Redesigning a minibinder for an integrase DNA-binding domain

The target, an integrase DNA-binding domain-containing protein from Candidatus Competibacteraceae: MALTDSAIKSFRNSTPSTVKLADEKGLFLLITASGAKLWRARYRFANREQLLALGAYPGVSLEEARLRRDEIRRQAAAVIDRLPIEALTCQQ

The starting binder, 92 residues long: QLAYYKLSPEEKKKLFAEFEEMLKKAINGSPSEKFSVLFSIIIQAVAAGVTKKELKEYAKSPSIKKLLEARKDKKENFYAEFLEQIDDMENQ

Co-folded model of the target and the binder:
């Protein structure tokens, strides 16, 4: 299920641990015990799943976080397409 | 997963020079443009086998630090954002 601004604004983390609110396509919001709301995105690069900070809510809005999630996926794919001709050295 | 792209020291130096130019173009950009540039640097560094330590040393170098702190204000800290994204980088 996709997040909404109302869901984000109404959520209260009353626990001592960080809570995760998931959006789509690897985007989620971490809400810390202190109440900080931190965007994270998962993406795949070189057959590994990576995690990246996208900024803090509300300074980075839900719409902006989604744009950043899409941008990191696009850039990761573009870098992979470049690498076979410039720097690929298979090493152990 | 077993093999990374490997760049010579000279190729890494060229890559870091390209990063500096990208940062110069972005320092007066929107928050979205700054995010995009920082991620582009991170993903290229990962692809090139640049370690977290190497990239952090680059970011903290006097010229880069001065560049990223040139427009320091209360609502954003481009230098701190760069360091945060490096910390999220795959450990190597």
């Amino acid at each position: 299920m996709a997040l909404t601004d109302s869901a984000i604004k109404s959520f209260r983390n009353s626990t001592p641990s960080t809570v995760k609110l998931a959006d789509e396509k690897g985007l989620f919001l971490l809400i810390t015990a202190s109440g900080a709301k931190l965007w994270r995105a998962r993406y795949r690069f070189a057959n590994r799943e990576q995690l990246l900070a996208l900024g803090a809510y509300p300074g980075v809005s839900l719409e902006e976080a989604r744009l950043r999630r899409d941008e990191i996926r696009r850039q990761a794919a573009a870098v992979i397409d470049r690498l076979p001709i410039e720097a690929l050295t298979c090493q152990q | 997963q077993l093999a990374y792209y490997k760049l010579s020291p000279e190729e890494k130096k060229k890559l870091f020079a390209e990063f500096e130019e990208m940062l110069k173009k972005a320092i007066n950009g929107s928050p979205s443009e700054k995010f995009s540039v920082l991620f582009s640097i991170i993903i290229q560094a990962v692809a090139a086998g640049v370690t977290k330590k190497e990239l952090k040393e680059y970011a903290k170098s006097p010229s880069i630090k001065k560049l990223l702190e040139a427009r320091k204000d209360k609502k954003e800290n481009f230098y701190a954002e760069f360091l945060e994204q490096i910390d999220d980088m795959e450990n190597q």

The site spans a target helix bearing Arg68, Glu71, Ile72, Gln75 and Val79, strands bearing Tyr43, Phe45, Leu52 and Leu54, and a nearby loop. The binder initially meets it mainly through its second helix. All structures and binding changes here come from computer prediction, not measurement.

Each variant is compared with the reference, the best design so far. Substituted residues always belong to the binder, and the partners they touch belong to the target.

We begin with p.Tyr5Phe + p.Ser36Pro. Tyr5 lies against the target's Leu83 and Leu88, while Ser36 hydrogen-bonds to Glu71 and Gln75. When the pair is introduced, predicted binding is greatly weakened. No reliable pose emerges. Proline removes the serine hydroxyl and can distort a helix, making it the likelier cause, though the substitutions are not separated.

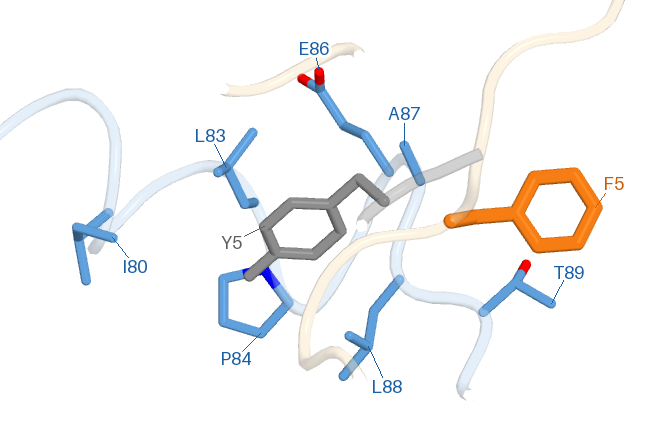
p.Tyr5Phe laid onto the reference pose near target Leu83 and Leu88, with the old side chain gray, the new one orange and target residues blue. These views use one predicted model apiece and draw its polar contacts as dashes; the text goes by what most predictions agree on, which may be fewer bonds.

In p.Ala47Val, the original second-helix alanine rests on target Phe45. The modelled interaction suffers badly, and the binder cannot be placed with confidence. Valine branches close to the backbone, which may suit neither the helix nor this close contact.

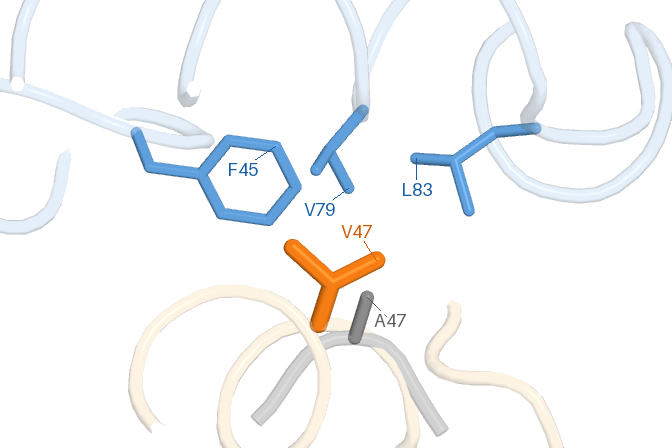
p.Ala47Val with target Phe45, Val79 and Leu83.

Next, p.Ser36His + p.Ala47Phe replaces the serine bonded to Glu71 and Gln75 and the alanine on Phe45. This renders the binder far less potent in the prediction. Without a dependable pose, we can only suspect that one or both rings crowd the interface.

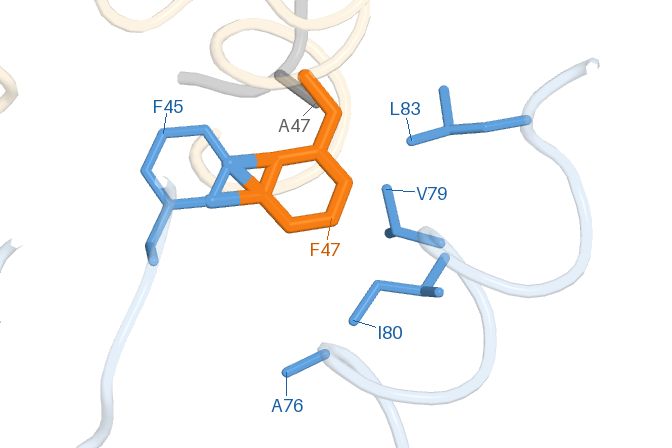
p.Ala47Phe with target Phe45, Val79 and Leu83.

Consider p.Phe35Trp + p.Gln85Asn. Phe35 contacts the target's Leu52, Leu54, Arg68 and Ile72, whereas Gln85, in the fifth helix, grazes Leu52. If both are applied, predicted binding goes up, and this becomes the reference. The pose shifts: Trp35 lies against Leu54 and Arg68, while Asn85 meets Leu52 and Ala53 and hydrogen-bonds to the Ala53 backbone. A broader ring and an amide able to pair with a strand could each help, even though binder Ser32 loses its bond to target Glu64.

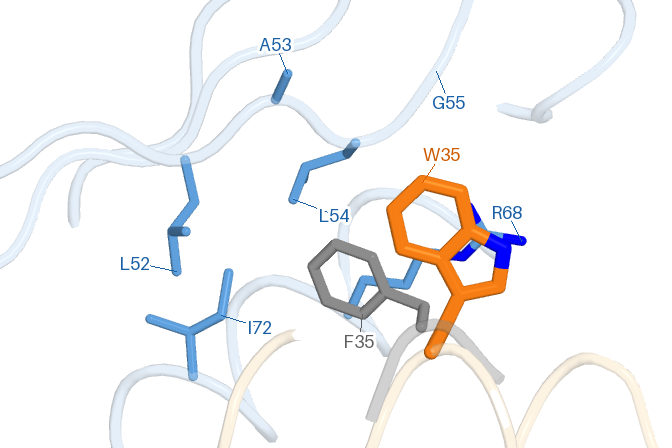
p.Phe35Trp with target Leu52, Leu54, Arg68 and Ile72.

p.Tyr4Glu changes a loop residue that now only brushes target Arg48. The variant is predicted to engage the target about as strongly as the reference does and is not kept. Glu4 finds no lasting partner, so an opposite charge alone seems insufficient to capture the arginine.

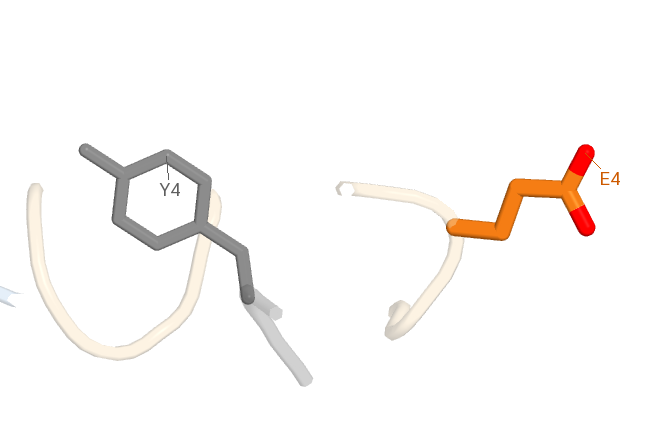
p.Tyr4Glu, with the old binder laid onto the new pose and no target residue close enough to draw.

p.Tyr4His replaces the same tyrosine at the fringe of Arg48. When it is introduced, computed binding is essentially unchanged, and the reference stays. His4 also makes no stable contact, suggesting that the tyrosine contributes little.

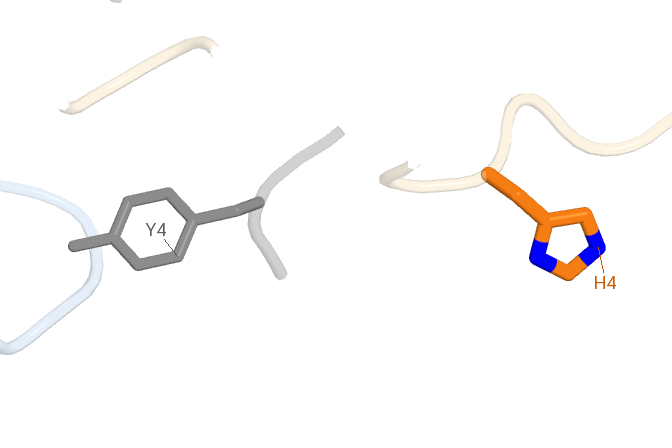
p.Tyr4His, with the old binder laid onto the new pose and no target residue within drawing range.

Now take p.Tyr4Leu + p.Glu11Gln + p.Phe39Leu + p.Glu81Leu. Tyr4 skims Arg48, Glu11 has no regular partner, Phe39 contacts Leu54, Arg68 and Ile72, and Glu81 grazes Gly55. The predicted interaction benefits, and all four are carried forward. In a shifted pose, Leu4 reaches Phe45 and Ile80, and Gln11 meets Leu88 and Gln91. Leu39 lies along Glu71, Ile72 and Gln75, while Leu81 covers Ala53 and Leu54. Added nonpolar packing is a plausible explanation, but the gain belongs to the group.

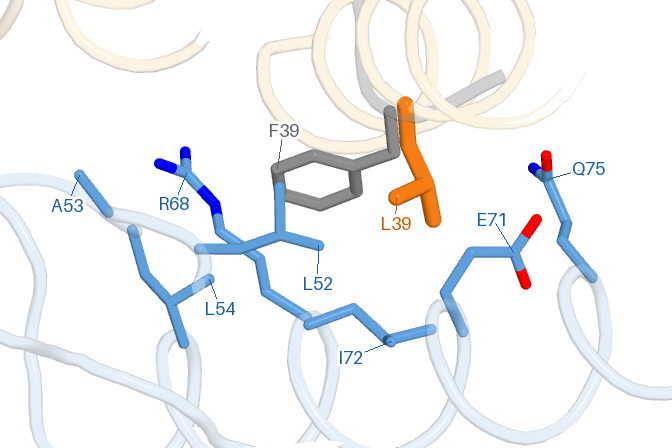
p.Phe39Leu with target Glu71, Ile72 and Gln75.

In p.Phe19Val + p.Ile43Asp + p.Glu76Gln + p.Phe78Tyr, the original Phe19 has no consistent target contact and Ile43 sits on Gln75, Ala76 and Val79. Glu76 touches Val60 and forms a salt bridge with Arg68, which Phe78 brushes. The set renders the binder much less potent in the model, with no trustworthy pose. Burying aspartate on a largely nonpolar patch is probably costly, as may be neutralizing the salt bridge.

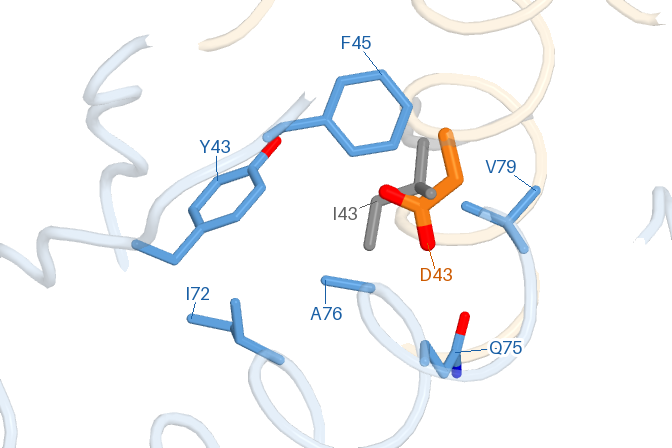
p.Ile43Asp laid onto the reference pose near target Gln75, Ala76 and Val79.

p.Ala47Gly removes the methyl group resting on target Phe45. If it is applied, predicted binding goes down. Gly47 only skims Phe45 and Leu83, and binder Leu2 and Leu4 lose contacts. Since valine also lowers the prediction, alanine appears to offer a useful balance of compact packing and helix stability.

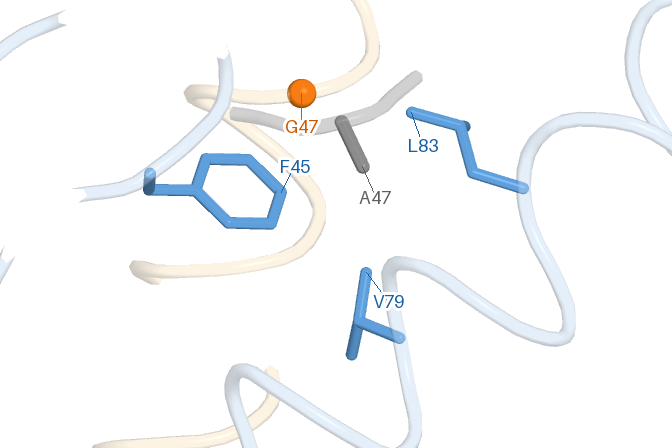
p.Ala47Gly with target Phe45, Val79 and Leu83.

p.Leu4Glu + p.Ile43Val + p.Asn85Arg + p.Glu90Arg alters Leu4 on Phe45 and Ile80, Ile43 on the target helix, Asn85 at the Ala53 backbone, and Glu90, which forms a salt bridge with Arg48. The variant is expected to engage the target far less strongly than the reference does. Its placement is uncertain. Reduced packing, a lost backbone bond and repulsion from Arg48 are all possible causes.

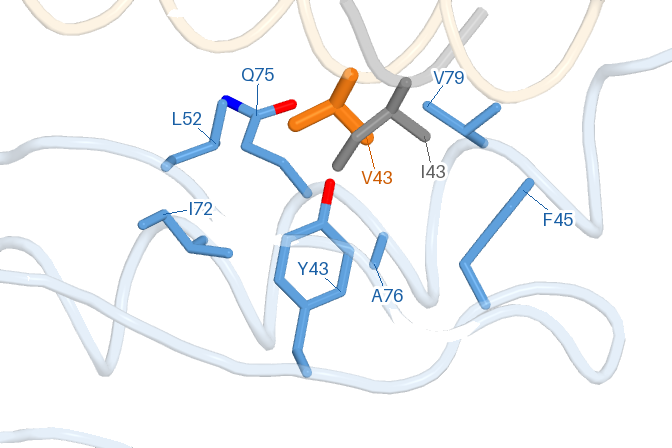
p.Ile43Val with target Gln75, Ala76 and Val79.

In p.Leu15Glu + p.Asn85Lys, the first-helix leucine contacts the target's Ile85 and Leu88, and the asparagine bonds to the Ala53 backbone. When both are introduced, predicted binding is sharply weakened, leaving no convincing pose. Glutamate probably suits its nonpolar neighbours poorly, and lysine, like arginine, may be too long to reproduce asparagine's bond.

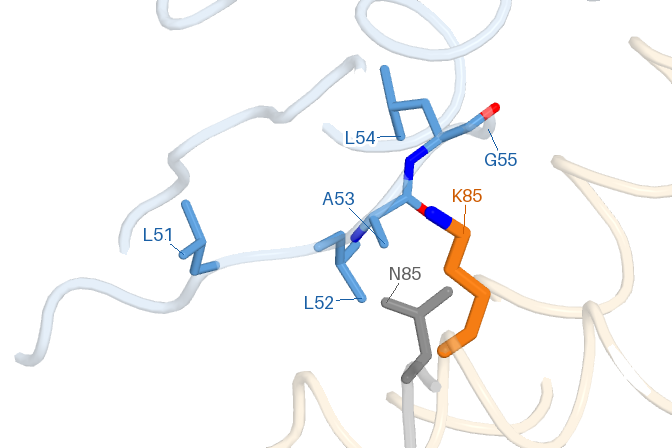
p.Asn85Lys laid onto the reference pose near target Leu52, Ala53 and Leu54.

Next is p.Leu39Ala + p.Gln44Met + p.Lys75Tyr + p.Leu81Ala. Leu39 lies on the target helix, Gln44 on Leu83 and Pro84, Lys75 on Gly59, and Leu81 on Ala53 and Leu54. The computed interaction suffers. The pose shifts, and Met44 contacts Val79, Arg82 and Leu83, but Ala39 only grazes Leu52 and Gln75, and Tyr75 and Ala81 lack stable partners. Shortening the leucines likely sacrifices more packing than methionine supplies.

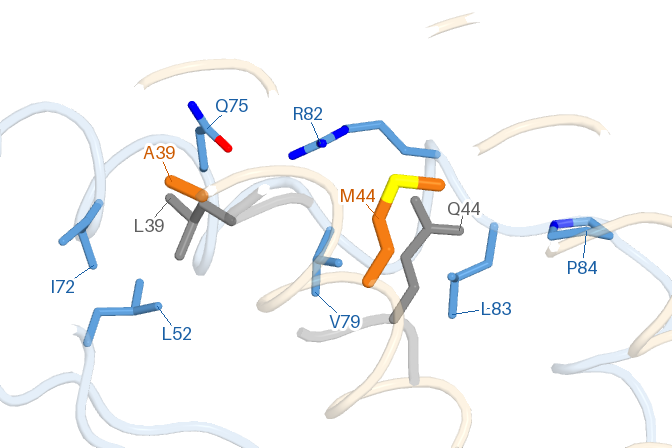
p.Gln44Met + p.Leu39Ala with target Ile72, Gln75, Val79, Leu83 and Pro84.

p.Leu4Ala trims the side chain lying on target Phe45 and Ile80. It renders the binder less potent in the prediction. Ala4 holds no contact, and binder Leu2 and Tyr5 lose their grip on target Arg48, Val79 and Arg82. This single substitution suggests that leucine anchors the N-terminal loop, a role that tyrosine, glutamate and histidine do not fill in the earlier background.

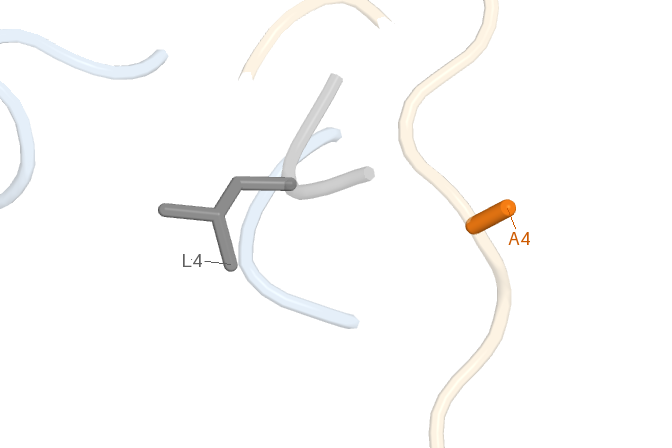
p.Leu4Ala, with the old binder laid onto the new pose and no target residue near enough to show.

In p.Lys6Tyr + p.Gln11Val + p.Leu39Phe + p.Glu76Asp, Lys6 initially brushes Gln92, Gln11 meets Leu88 and Gln91, Leu39 lies on the target helix, and Glu76 pairs with Arg68. If these are applied, modelled binding goes down. Tyr6 reaches Leu83 and Phe39 contacts Leu52, Leu54, Arg68 and Ile72, but the pose shifts and Val11, Asp76 and the unchanged Leu4 lose their partners. Aspartate may be too short for the salt bridge, and phenylalanine may favor a different docking angle.

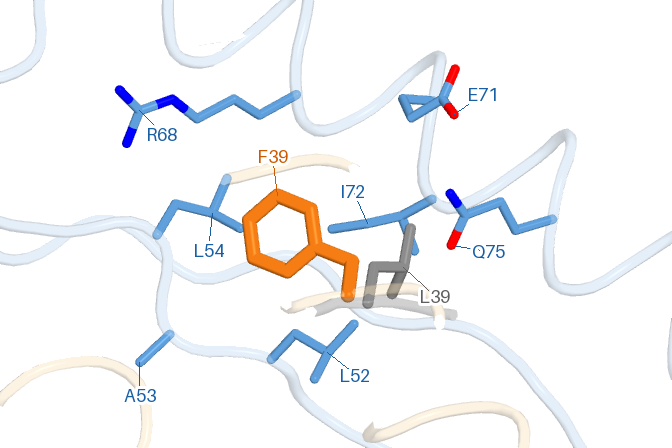
p.Leu39Phe with target Leu52, Leu54, Arg68 and Ile72.

p.Leu2Lys + p.Ala47Gln replaces a loop leucine touching Phe45, Arg48 and Gln50, and the alanine on Phe45. The variant is predicted to engage the target less strongly than the reference does. Lys2 makes no lasting contact, perhaps because Arg48 repels it. Gln47 still touches Phe45, so a longer, flexible side chain can apparently fit, though its own effect is unresolved.

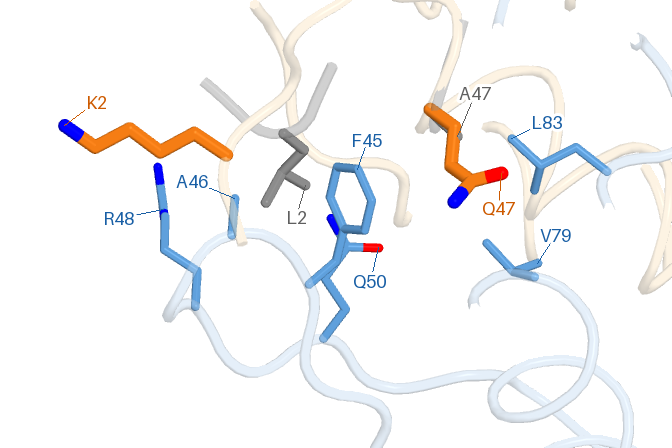
p.Ala47Gln + p.Leu2Lys with target Phe45, Arg48 and Gln50.

p.Glu18Phe changes a first-helix residue lying against target Ile85. When it is introduced, predicted binding is essentially unchanged, and it is not retained. Phe18 makes no persistent contact, a reminder that a hydrophobic side chain need not find a nearby hydrophobic partner.

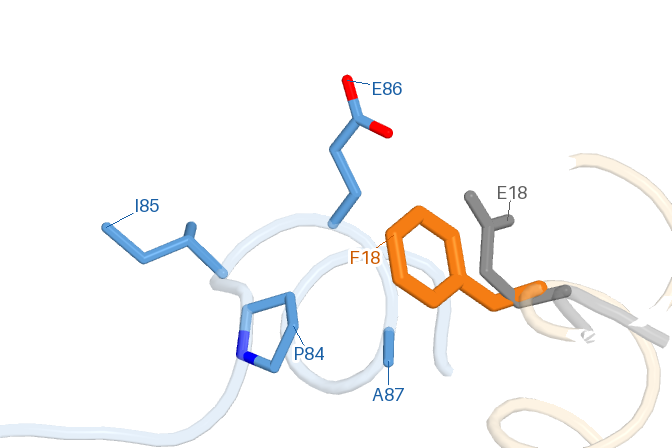
p.Glu18Phe with target Pro84, Ile85 and Glu86.

p.Asp88Ile replaces a fifth-helix aspartate that grazes target Leu51 and Ala53. The modelled interaction benefits, and this becomes the reference. Ile88 settles on Leu51, Leu52 and Ala53, and binder Ile42 regains target Leu52, although Gln11 loses its contacts. Isoleucine probably covers this nonpolar strand without the cost of stripping water from a charge.

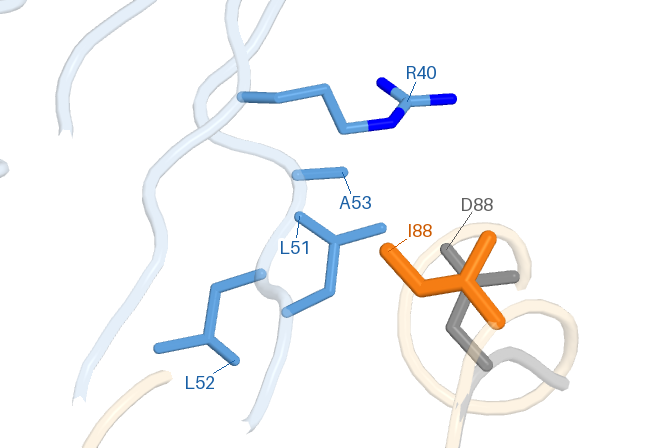
p.Asp88Ile with target Arg40, Leu51, Leu52 and Ala53.

The best design overall carries p.Tyr4Leu + p.Glu11Gln + p.Phe35Trp + p.Phe39Leu + p.Glu81Leu + p.Gln85Asn + p.Asp88Ile. It has a confidently modelled interface and is predicted to bind far better than the starting design.

Its sequence: QLALYKLSPEQKKKLFAEFEEMLKKAINGSPSEKWSVLLSIIIQAVAAGVTKKELKEYAKSPSIKKLLEARKDKKENFYALFLENIDIMENQ

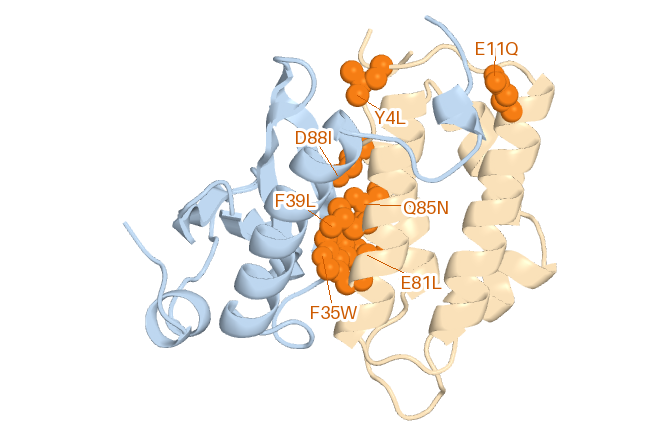
The whole final complex, with the target pale blue, the binder pale orange and side chains that differ from the start as orange spheres.

Against this target, the predictions favor nonpolar coverage of both the helix and the strands. Binder Trp35, Leu39 and Ile43 cover the target helix from Arg68 to Val79, while binder Leu81 and Ile88 cover the strand from Leu51 to Leu54. Around target Phe45, the binder fares best with a compact alanine at 47 and a leucine at 4. Single substitutions support the choices at 4, 47 and 88; the others rest on grouped changes and modelled contacts.

The favored polar residues have specific partners. Binder Ser36 bonds to target Glu71 and Gln75, and binder Asn85 to the target's Ala53 backbone. Binder Glu76, Glu84 and Glu90 pair with target Arg68, Arg40 and Arg48, respectively. The predictions argue against valine or glycine at binder position 47 and alanine at 4. More tentatively, they discourage proline or histidine at 36, charges at 15, 43 or 85, shortened leucines at 39 and 81, and positive side chains facing target Arg48.